Client: What is the target, and where does the binder sit?

Consultant: It is a phosphonate metabolism protein from a Paracoccaceae bacterium. The binder, a nanobody, sits against a largely hydrophobic helical stretch and the neighboring loops and strand. Every structure and binding effect here is inferred by computation, not measured.

Client: Here are the sequences, each numbered sequentially, without an antibody scheme.

Target: MLYKKPWKYELHATLKAPFRLQATQSETALRSAFRGFCNHQKPTTSGNLMLSERGGFLSLRPQMQSADLFELGKHCLEAFDPFRAPLEQSDLDRRRNARLSPRQNQLLHQWGYPYVLQAFQFHITLTSFLSILQRETIIPALKNFLAHELDRPFIIAHLALMGEDRNGQFHILEEANVSG

Starting nanobody: EVQLVESGGGLVQPGGSLRLSCAASGFTSDRYLMAWFRQAPGKEREGVSGIDSSGSNTYYADSVKGRFTISSDNAKNTVYLQMNSLRPEDTAVYYCARYGLVPGRGSPDLTRLYWGKGTLVTVSS

This is the structural model for those sequences.
């Protein structure tokens, strides 16, 4: 899995959803591809982020997704798709419970994940589900807590390659600045 | 493993006072947002008060302003809720929650809101 960490390891956005490594590929090859990707990728701004609520989940999202942000997502998808194993039935069953549009279903079958390309939405998840009463207090507190980050452009200049262990815990396998 | 442990709950008469404590352990970042929530019987959990790691930025629900005071002691990794002029409608299980970084493991959701187990406050004659 590839994702961007905004400062240190406190906030992050996922650029490529977790995937299983194809049997003909190695972690060594994946790490090499990751380093090559970072060496050719320029830092990307998402612009200023804003606090957003969707379905009880709070996140930071850009007001408008820029062309540069779309291209970052596309480059990441294309660079790492050769390493992705085909979806298993359990993966498809999990995705069926999400109400996917016809386009999102096409993307799921083509790329192994439905929220890519035009369906990609850059965001930084802040909380799990919160009720309305929980949100009334936490939203003003989060806005103030994150005021510095919200007052300036968010710049994607550091990437990490994550691996998931047998217990479902993610570990940093590789990280690098983008220098392109 | 991360933990949030609330203490200081109990039975108190209307007009009385209690001081709740929330002790945090296992977190790796000094930067945090902590909050108290409460859940009365048959109701949804609601926000009560919050404080950030600076100790200077505090937040209160309208129903508790002027009666409750939140504070922190970062040397002890503990946040306090001083509850004065208690009313029967303040009866609830009080939970602390902390927004901040979880140690040691790469998760796609490295920051999240962690919840304590709660402490019961009963305000009754």
């Amino acid at each position: 899995m590839l994702y961007k960490k905004p400062w240190k390891y406190e906030l992050h956005a996922t650029l490529k959803a977790p995937f299983r490594l194809q049997a003909t590929q190695s972690e060594t090859a994946l790490r090499s591809a990751f380093r090559g990707f970072c060496n050719h990728q320029k830092p990307t701004t998402s612009g200023n982020l804003m606090l957003s609520e969707r379905g009880g989940f709070l996140s930071l999202r850009p007001q408008m997704q820029s062309a540069d942000l779309f291209e970052l997502g596309k480059h990441c998808l294309e660079a790492f798709d050769p390493f992705r194993a085909p979806l298993e039935q359990s993966d498809l069953d999990r995705r069926r419970n999400a109400r996917l549009s016809p386009r999102q279903n096409q993307l799921l079958h083509q790329w192994g994940y439905p929220y890519v390309l035009q369906a990609f939405q850059f965001h930084i998840t802040l909380t799990s589900f919160l009720s309305i009463l929980q949100r009334e207090t936490i939203i003003p507190a989060l806005k103030n807590f994150l005021a510095h980050e919200l007052d300036r452009p968010f710049i994607i200049a550091h990437l990490a390659l994550m691996g998931e262990d047998r217990n479902g815990q993610f570990h940093i396998l590789e990280e690098a600045n983008v220098s392109g | 493993e991360v933990q949030l442990v609330e203490s200081g709950g109990g039975l108190v008469q209307p007009g009385g006072s209690l001081r709740l404590s929330c002790a945090a352990s296992g977190f790796t970042s000094d930067r945090y947002l902590m909050a108290w929530f409460r859940q009365a019987p048959g109701k949804e959990r609601e926000g009560v008060s919050g404080i950030d790691s600076s100790g200077s930025n505090t937040y209160y629900a309208d129903s508790v302003k002027g009666r409750f005071t939140i504070s922190s002691d970062n040397a002890k990794n503990t946040v306090y809720l001083q509850m004065n002029s208690l009313r029967p409608e303040d009866t609830a299980v009080y939970y602390c929650a902390r927004y901040g970084l979880v140690p040691g493991r790469g998760s796609p959701d490295l920051t999240r809101l962690y919840w304590g187990k709660g402490t019961l406050v009963t305000v009754s004659s």

The first design has D52V in CDR2 and T111F in CDR3. Asp52 has no stable contact, and Thr111 grazes the target's Leu126. What happens?

Consultant: The pair is predicted to be beneficial and becomes the parent, the design that further changes build on. Both new residues pack against target Phe145, and Phe111 also meets target Glu10. The pose shifts, and binder Tyr99 gains a hydrogen bond to the target's Leu126 backbone. Covering Phe145 with nonpolar groups probably helps, though neither change can take sole credit.

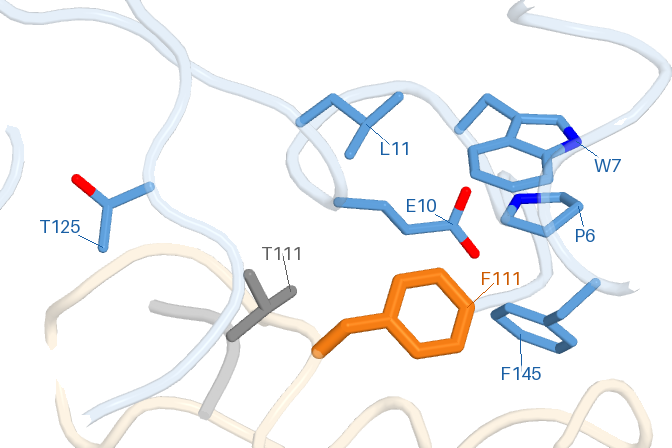
T111F near target Glu10 and Phe145, with the old side chain gray, the new one orange and target residues blue. Throughout, dashed lines are the polar contacts of just the one model drawn; the discussion ignores those that don't recur across predictions.

Client: What about S29D with V52A? Ser29 in CDR1 has no lasting contact, while Val52 rests on target Phe145.

Consultant: The calculation strongly disfavors this, so the parent stays. No reliable pose emerges, leaving it unclear whether the added charge or the smaller side chain is responsible.

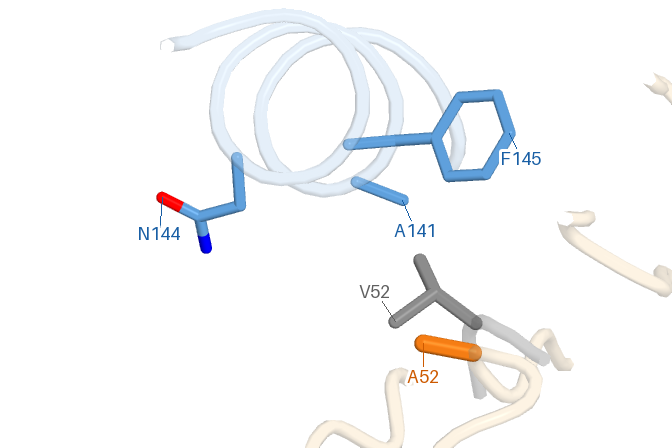
V52A beside target Ala141, Asn144 and Phe145.

Client: And Y59F with F111Y? Tyr59 in CDR2 touches target Pro140 and Ala141, and Phe111 touches target Glu10 and Phe145.

Consultant: This design is favored by the calculation, and both changes carry forward. Phe59 lies against target Thr137 and Ala141, Tyr111 stays on Phe145, and binder Arg105 gains a backbone hydrogen bond with target His171. A ring without a hydroxyl may suit the small helix residues facing position 59.

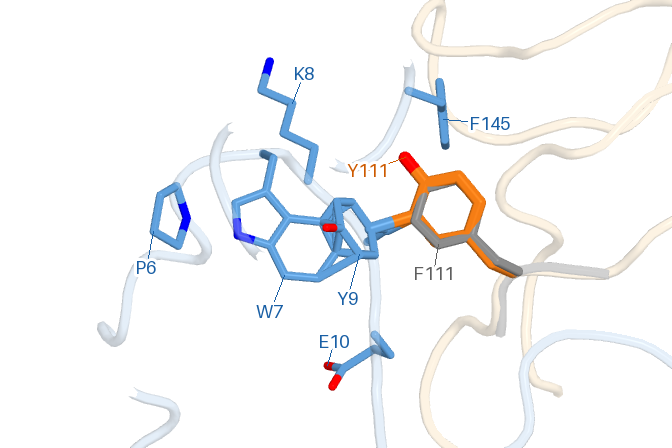
F111Y near target Tyr9, Glu10 and Phe145.

Client: Suppose Y111F alone reverses one of those, where Tyr111 contacts target Phe145?

Consultant: That is predicted to be neutral, and the parent keeps Tyr111. Phenylalanine covers Phe145 too, so the hydroxyl seems dispensable, and the preceding gain points to Y59F.

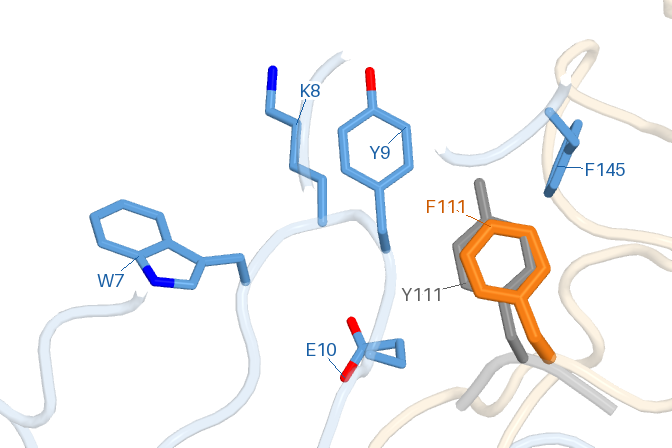
Y111F near target Glu10 and Phe145.

Client: How does L101F fare? Leu101 in CDR3 only brushes target Glu10.

Consultant: It is predicted to be strongly deleterious and is dropped. Phe101 packs against Glu10, but binder Arg105 and Leu110 lose their contacts with target His171 and His12, respectively. The larger ring may displace the rest of CDR3.

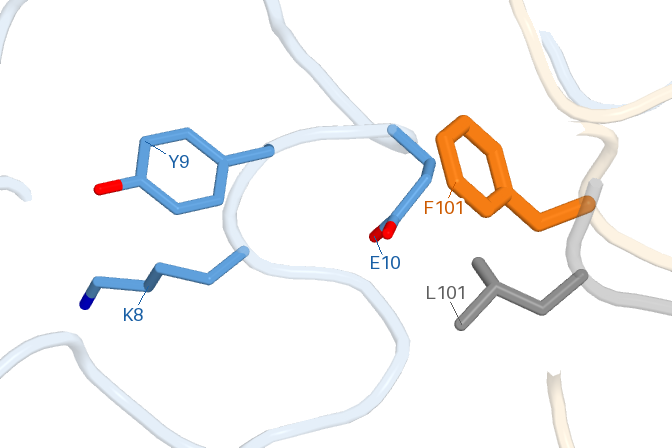
L101F beside target Lys8, Tyr9 and Glu10.

Client: Consider Y99L with Y111L. Both CDR3 tyrosines touch target Phe145. Tyr99 also packs against target Leu126 and Leu142 and bonds to the Leu126 backbone.

Consultant: The calculation heavily disfavors the pair and cannot place the nanobody with confidence. Removing two rings from around Phe145 plausibly undermines the center of the interface.

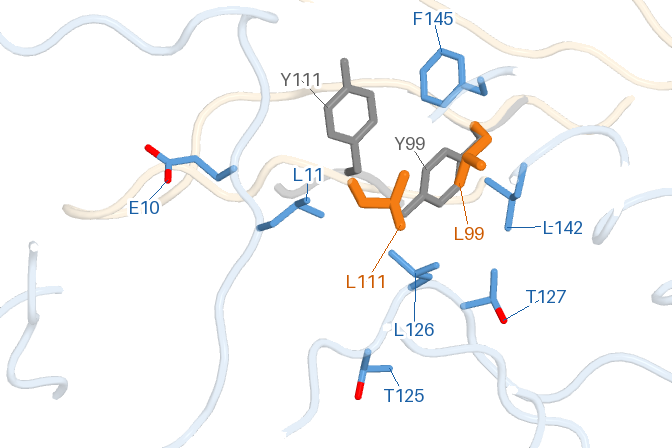
Y99L and Y111L laid onto the parent's pose, near target Leu126, Leu142 and Phe145.

Client: And Y111L by itself, replacing just that ring on target Phe145?

Consultant: It too is strongly disfavored by the calculation. Leu111 merely skims target Glu10, Leu11 and Phe145, and CDR3 contacts with target His12 and His171 disappear. Since phenylalanine is tolerated here, a broad, flat ring seems to matter more than hydrophobicity alone.

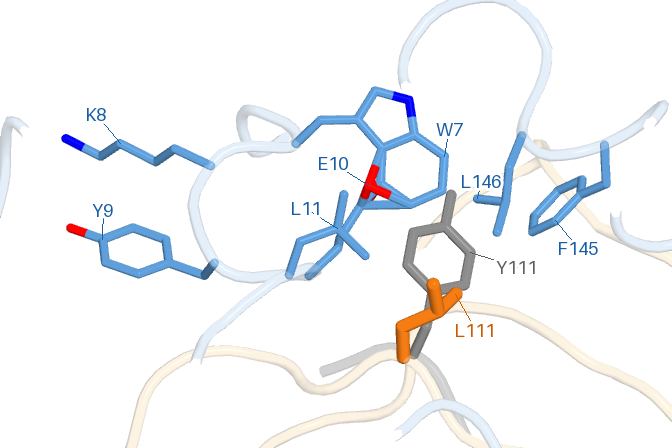
Y111L near target Glu10, Leu11 and Phe145.

Client: What of R31I with L101V? Arg31 in CDR1 packs against target Phe145, hydrogen-bonds to its backbone and forms a salt bridge with target Glu149. Leu101 lightly touches target Glu10.

Consultant: A large deleterious effect is predicted, with no dependable pose. Isoleucine cannot reproduce arginine's polar interactions, which is a plausible cause, but the valine may contribute.

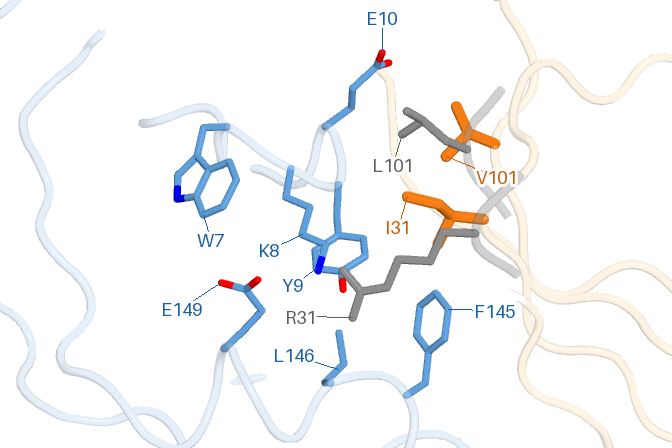
R31I and L101V with target Glu10, Phe145 and Glu149.

Client: How about V52D with Y111L? In this parent, Val52 just grazes target Asn144 and Phe145, while Tyr111 sits against Phe145.

Consultant: The design is disfavored by the calculation. Asp52 hardly reaches Phe145, Leu111 packs against target Leu11 instead, and binder Asn57 loses its packing on Asn144. The missing ring probably costs again, though the contacts do not clearly explain why the penalty is milder than for Y111L alone.

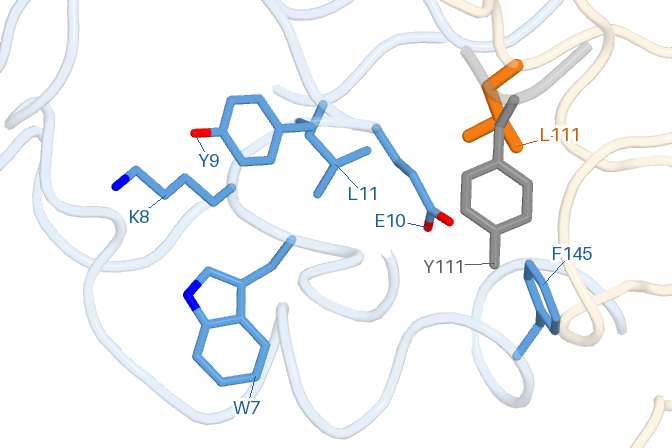
Y111L beside target Leu11 and Phe145.

Client: Take V52T with F59R. Val52 has those same light contacts, and Phe59 rests on target Thr137 and Ala141.

Consultant: Together they are predicted to be deleterious. Thr52 skims target Phe145, Arg59 lies against target Pro140 and Ala141, and binder Arg105 loses its bond to target His171. More polar side chains may suit this helix face less well, but the two effects cannot be separated.

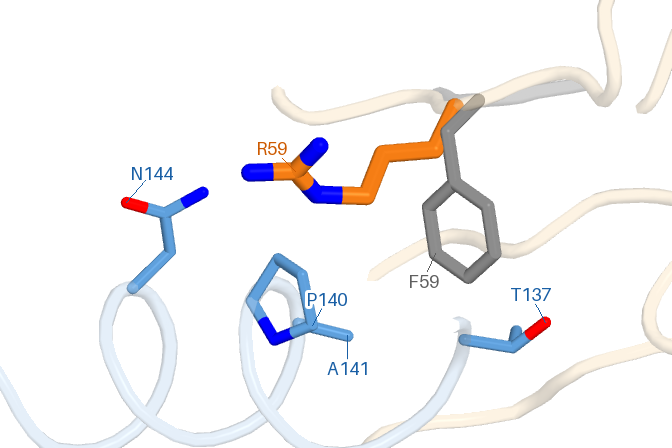
F59R against target Thr137, Pro140 and Ala141.

Client: What do V52I and Y99T do? Val52 is at the edge of target Asn144 and Phe145, and Tyr99 meets target Leu126, Leu142 and Phe145.

Consultant: They are strongly disfavored by the calculation, which finds no convincing pose. Threonine is probably too short to span the tyrosine's contacts, although extra bulk at binder position 52 could also matter.

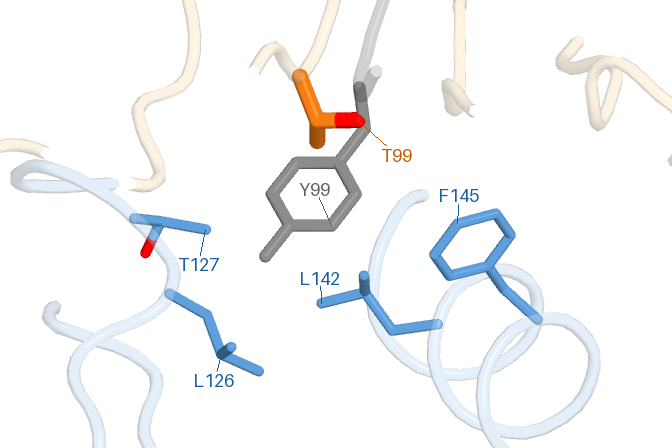
Y99T among target Leu126, Leu142 and Phe145.

Client: And Y32K with Y99S? Tyr32 in CDR1 brushes target Phe145, while Tyr99 fills that same hydrophobic patch.

Consultant: The prediction is again strongly deleterious, and the placement is too uncertain to read contacts from. Serine would likely leave the patch uncovered, and lysine would bring a charge close to it.

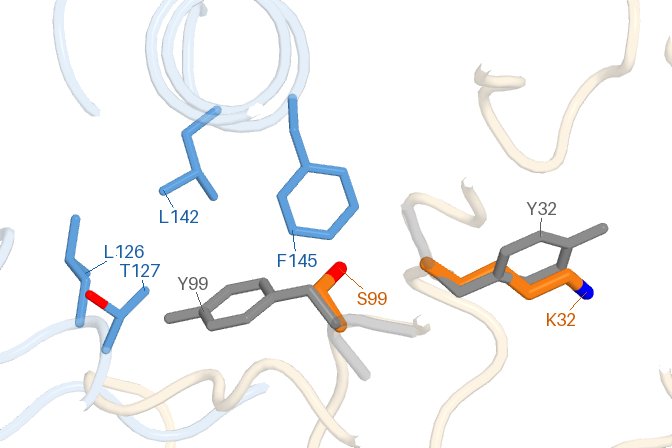
Y99S and Y32K laid onto the parent's pose, near target Leu126, Leu142 and Phe145.

Client: What follows from R31F with V52D? Arg31 engages target Phe145 and Glu149, and Val52 grazes target Asn144 and Phe145.

Consultant: The calculation disfavors this by a wide margin and yields no trustworthy pose. Losing the salt bridge may hurt, as may putting a carboxylate near Phe145.

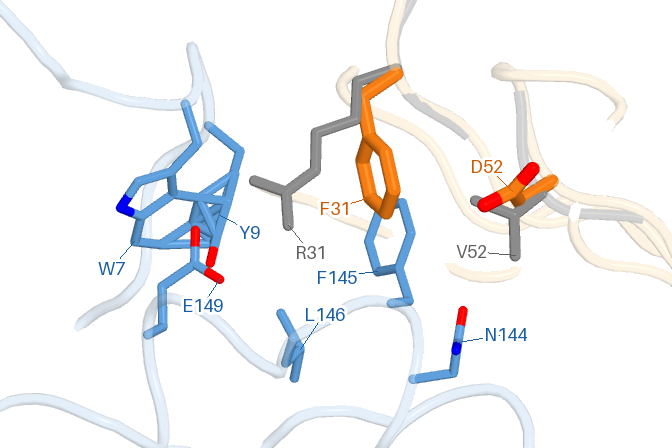
R31F and V52D laid onto the parent's pose, near target Asn144, Phe145 and Glu149.

Client: Suppose Y99L comes with D109S. Tyr99 has its hydrophobic contacts and its bond to target Leu126, while Asp109 in CDR3 scarcely meets target Glu10.

Consultant: That combination is predicted to be highly deleterious, so the parent still stands. Without a credible pose, blaming the lost tyrosine is only an inference, and Asp109 might also help shape the loop.

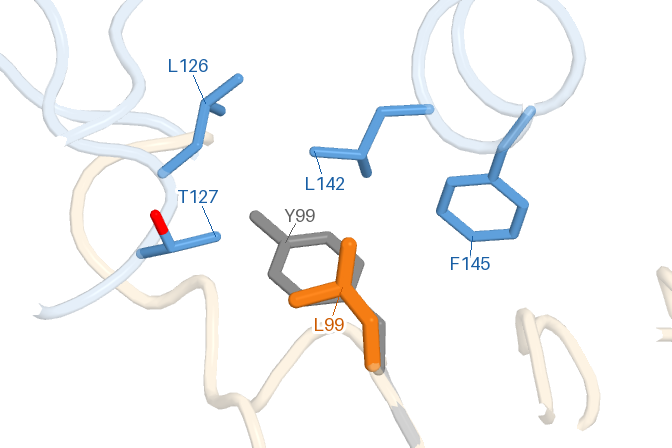
Y99L laid onto the parent's pose, beside target Leu126, Leu142 and Phe145.

Client: How about N57Y? Asn57 in CDR2 packs against target Asn144 and hydrogen-bonds to it.

Consultant: The calculation favors it, making this the new parent. Tyr57 covers target Ala141 and Asn144, binder Ser56 now supplies a hydrogen bond to Asn144, and Val52 regains target Phe145, although Phe59 loses Ala141. The ring probably adds coverage of the helix while its neighbor takes over the polar role.

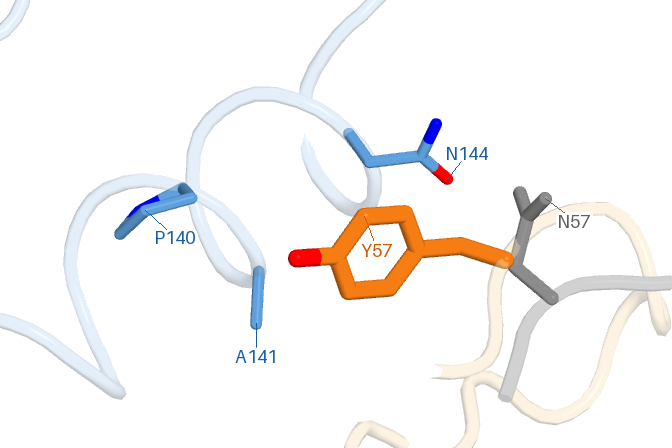
N57Y against target Pro140, Ala141 and Asn144.

Client: And Y99L alone on this parent? Tyr99 still bonds to the target's Leu126 backbone and packs against Leu126, Leu142 and Phe145.

Consultant: It is predicted to be deleterious and is not kept. Leu99 retains Leu142 and Phe145 but loses both interactions with Leu126. New polar contacts from binder Arg31 and Tyr111 to target Glu10 apparently do not compensate. Tyrosine's reach and hydroxyl may both count.

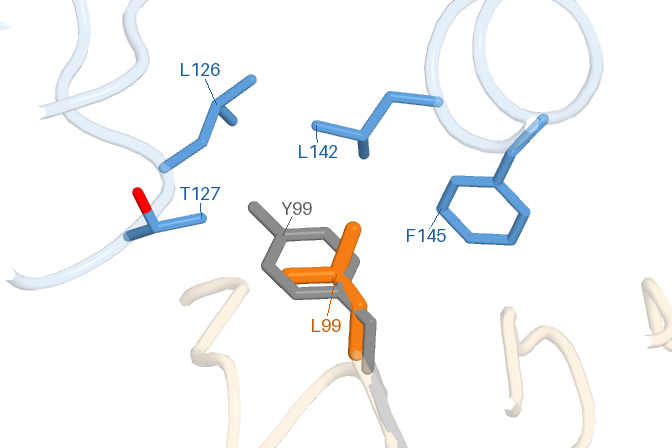
Y99L near target Leu126, Leu142 and Phe145.

Client: Which design is best overall?

Consultant: The one carrying D52V, N57Y, Y59F and T111Y. The calculation strongly favors it over the start, with moderate confidence in its modelled interface.

Final nanobody: EVQLVESGGGLVQPGGSLRLSCAASGFTSDRYLMAWFRQAPGKEREGVSGIVSSGSYTFYADSVKGRFTISSDNAKNTVYLQMNSLRPEDTAVYYCARYGLVPGRGSPDLYRLYWGKGTLVTVSS

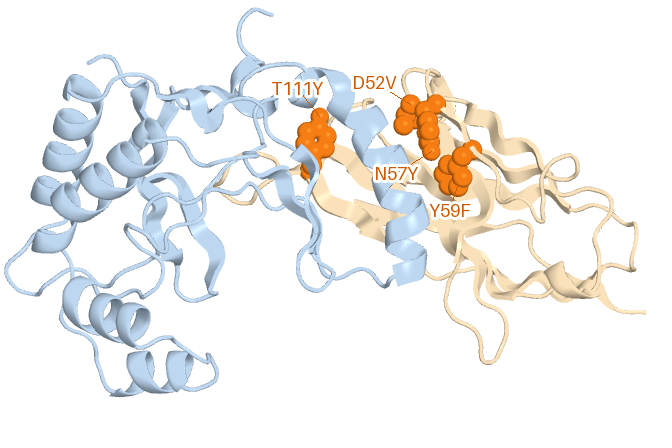
The final complex, with the target pale blue, the binder pale orange and side chains that differ from the start as orange spheres.

Client: So what does this target want from a binder?

Consultant: The predictions favor surrounding target Phe145 and covering its helix. On the binder, that means tyrosine at 99 to reach target Leu126, and an aromatic ring at 111, either tyrosine or phenylalanine. In CDR2 they favor tyrosine at 57 and phenylalanine at 59. Valine at 52 and arginine at 31, which pairs with target Glu149, also appear useful, though neither position is ever changed alone.

They disfavor smaller, nonaromatic side chains at 99 or 111, and a bulky phenylalanine at 101. Polar or charged replacements at 52 and 59 also look worth avoiding, on the weaker evidence of paired changes.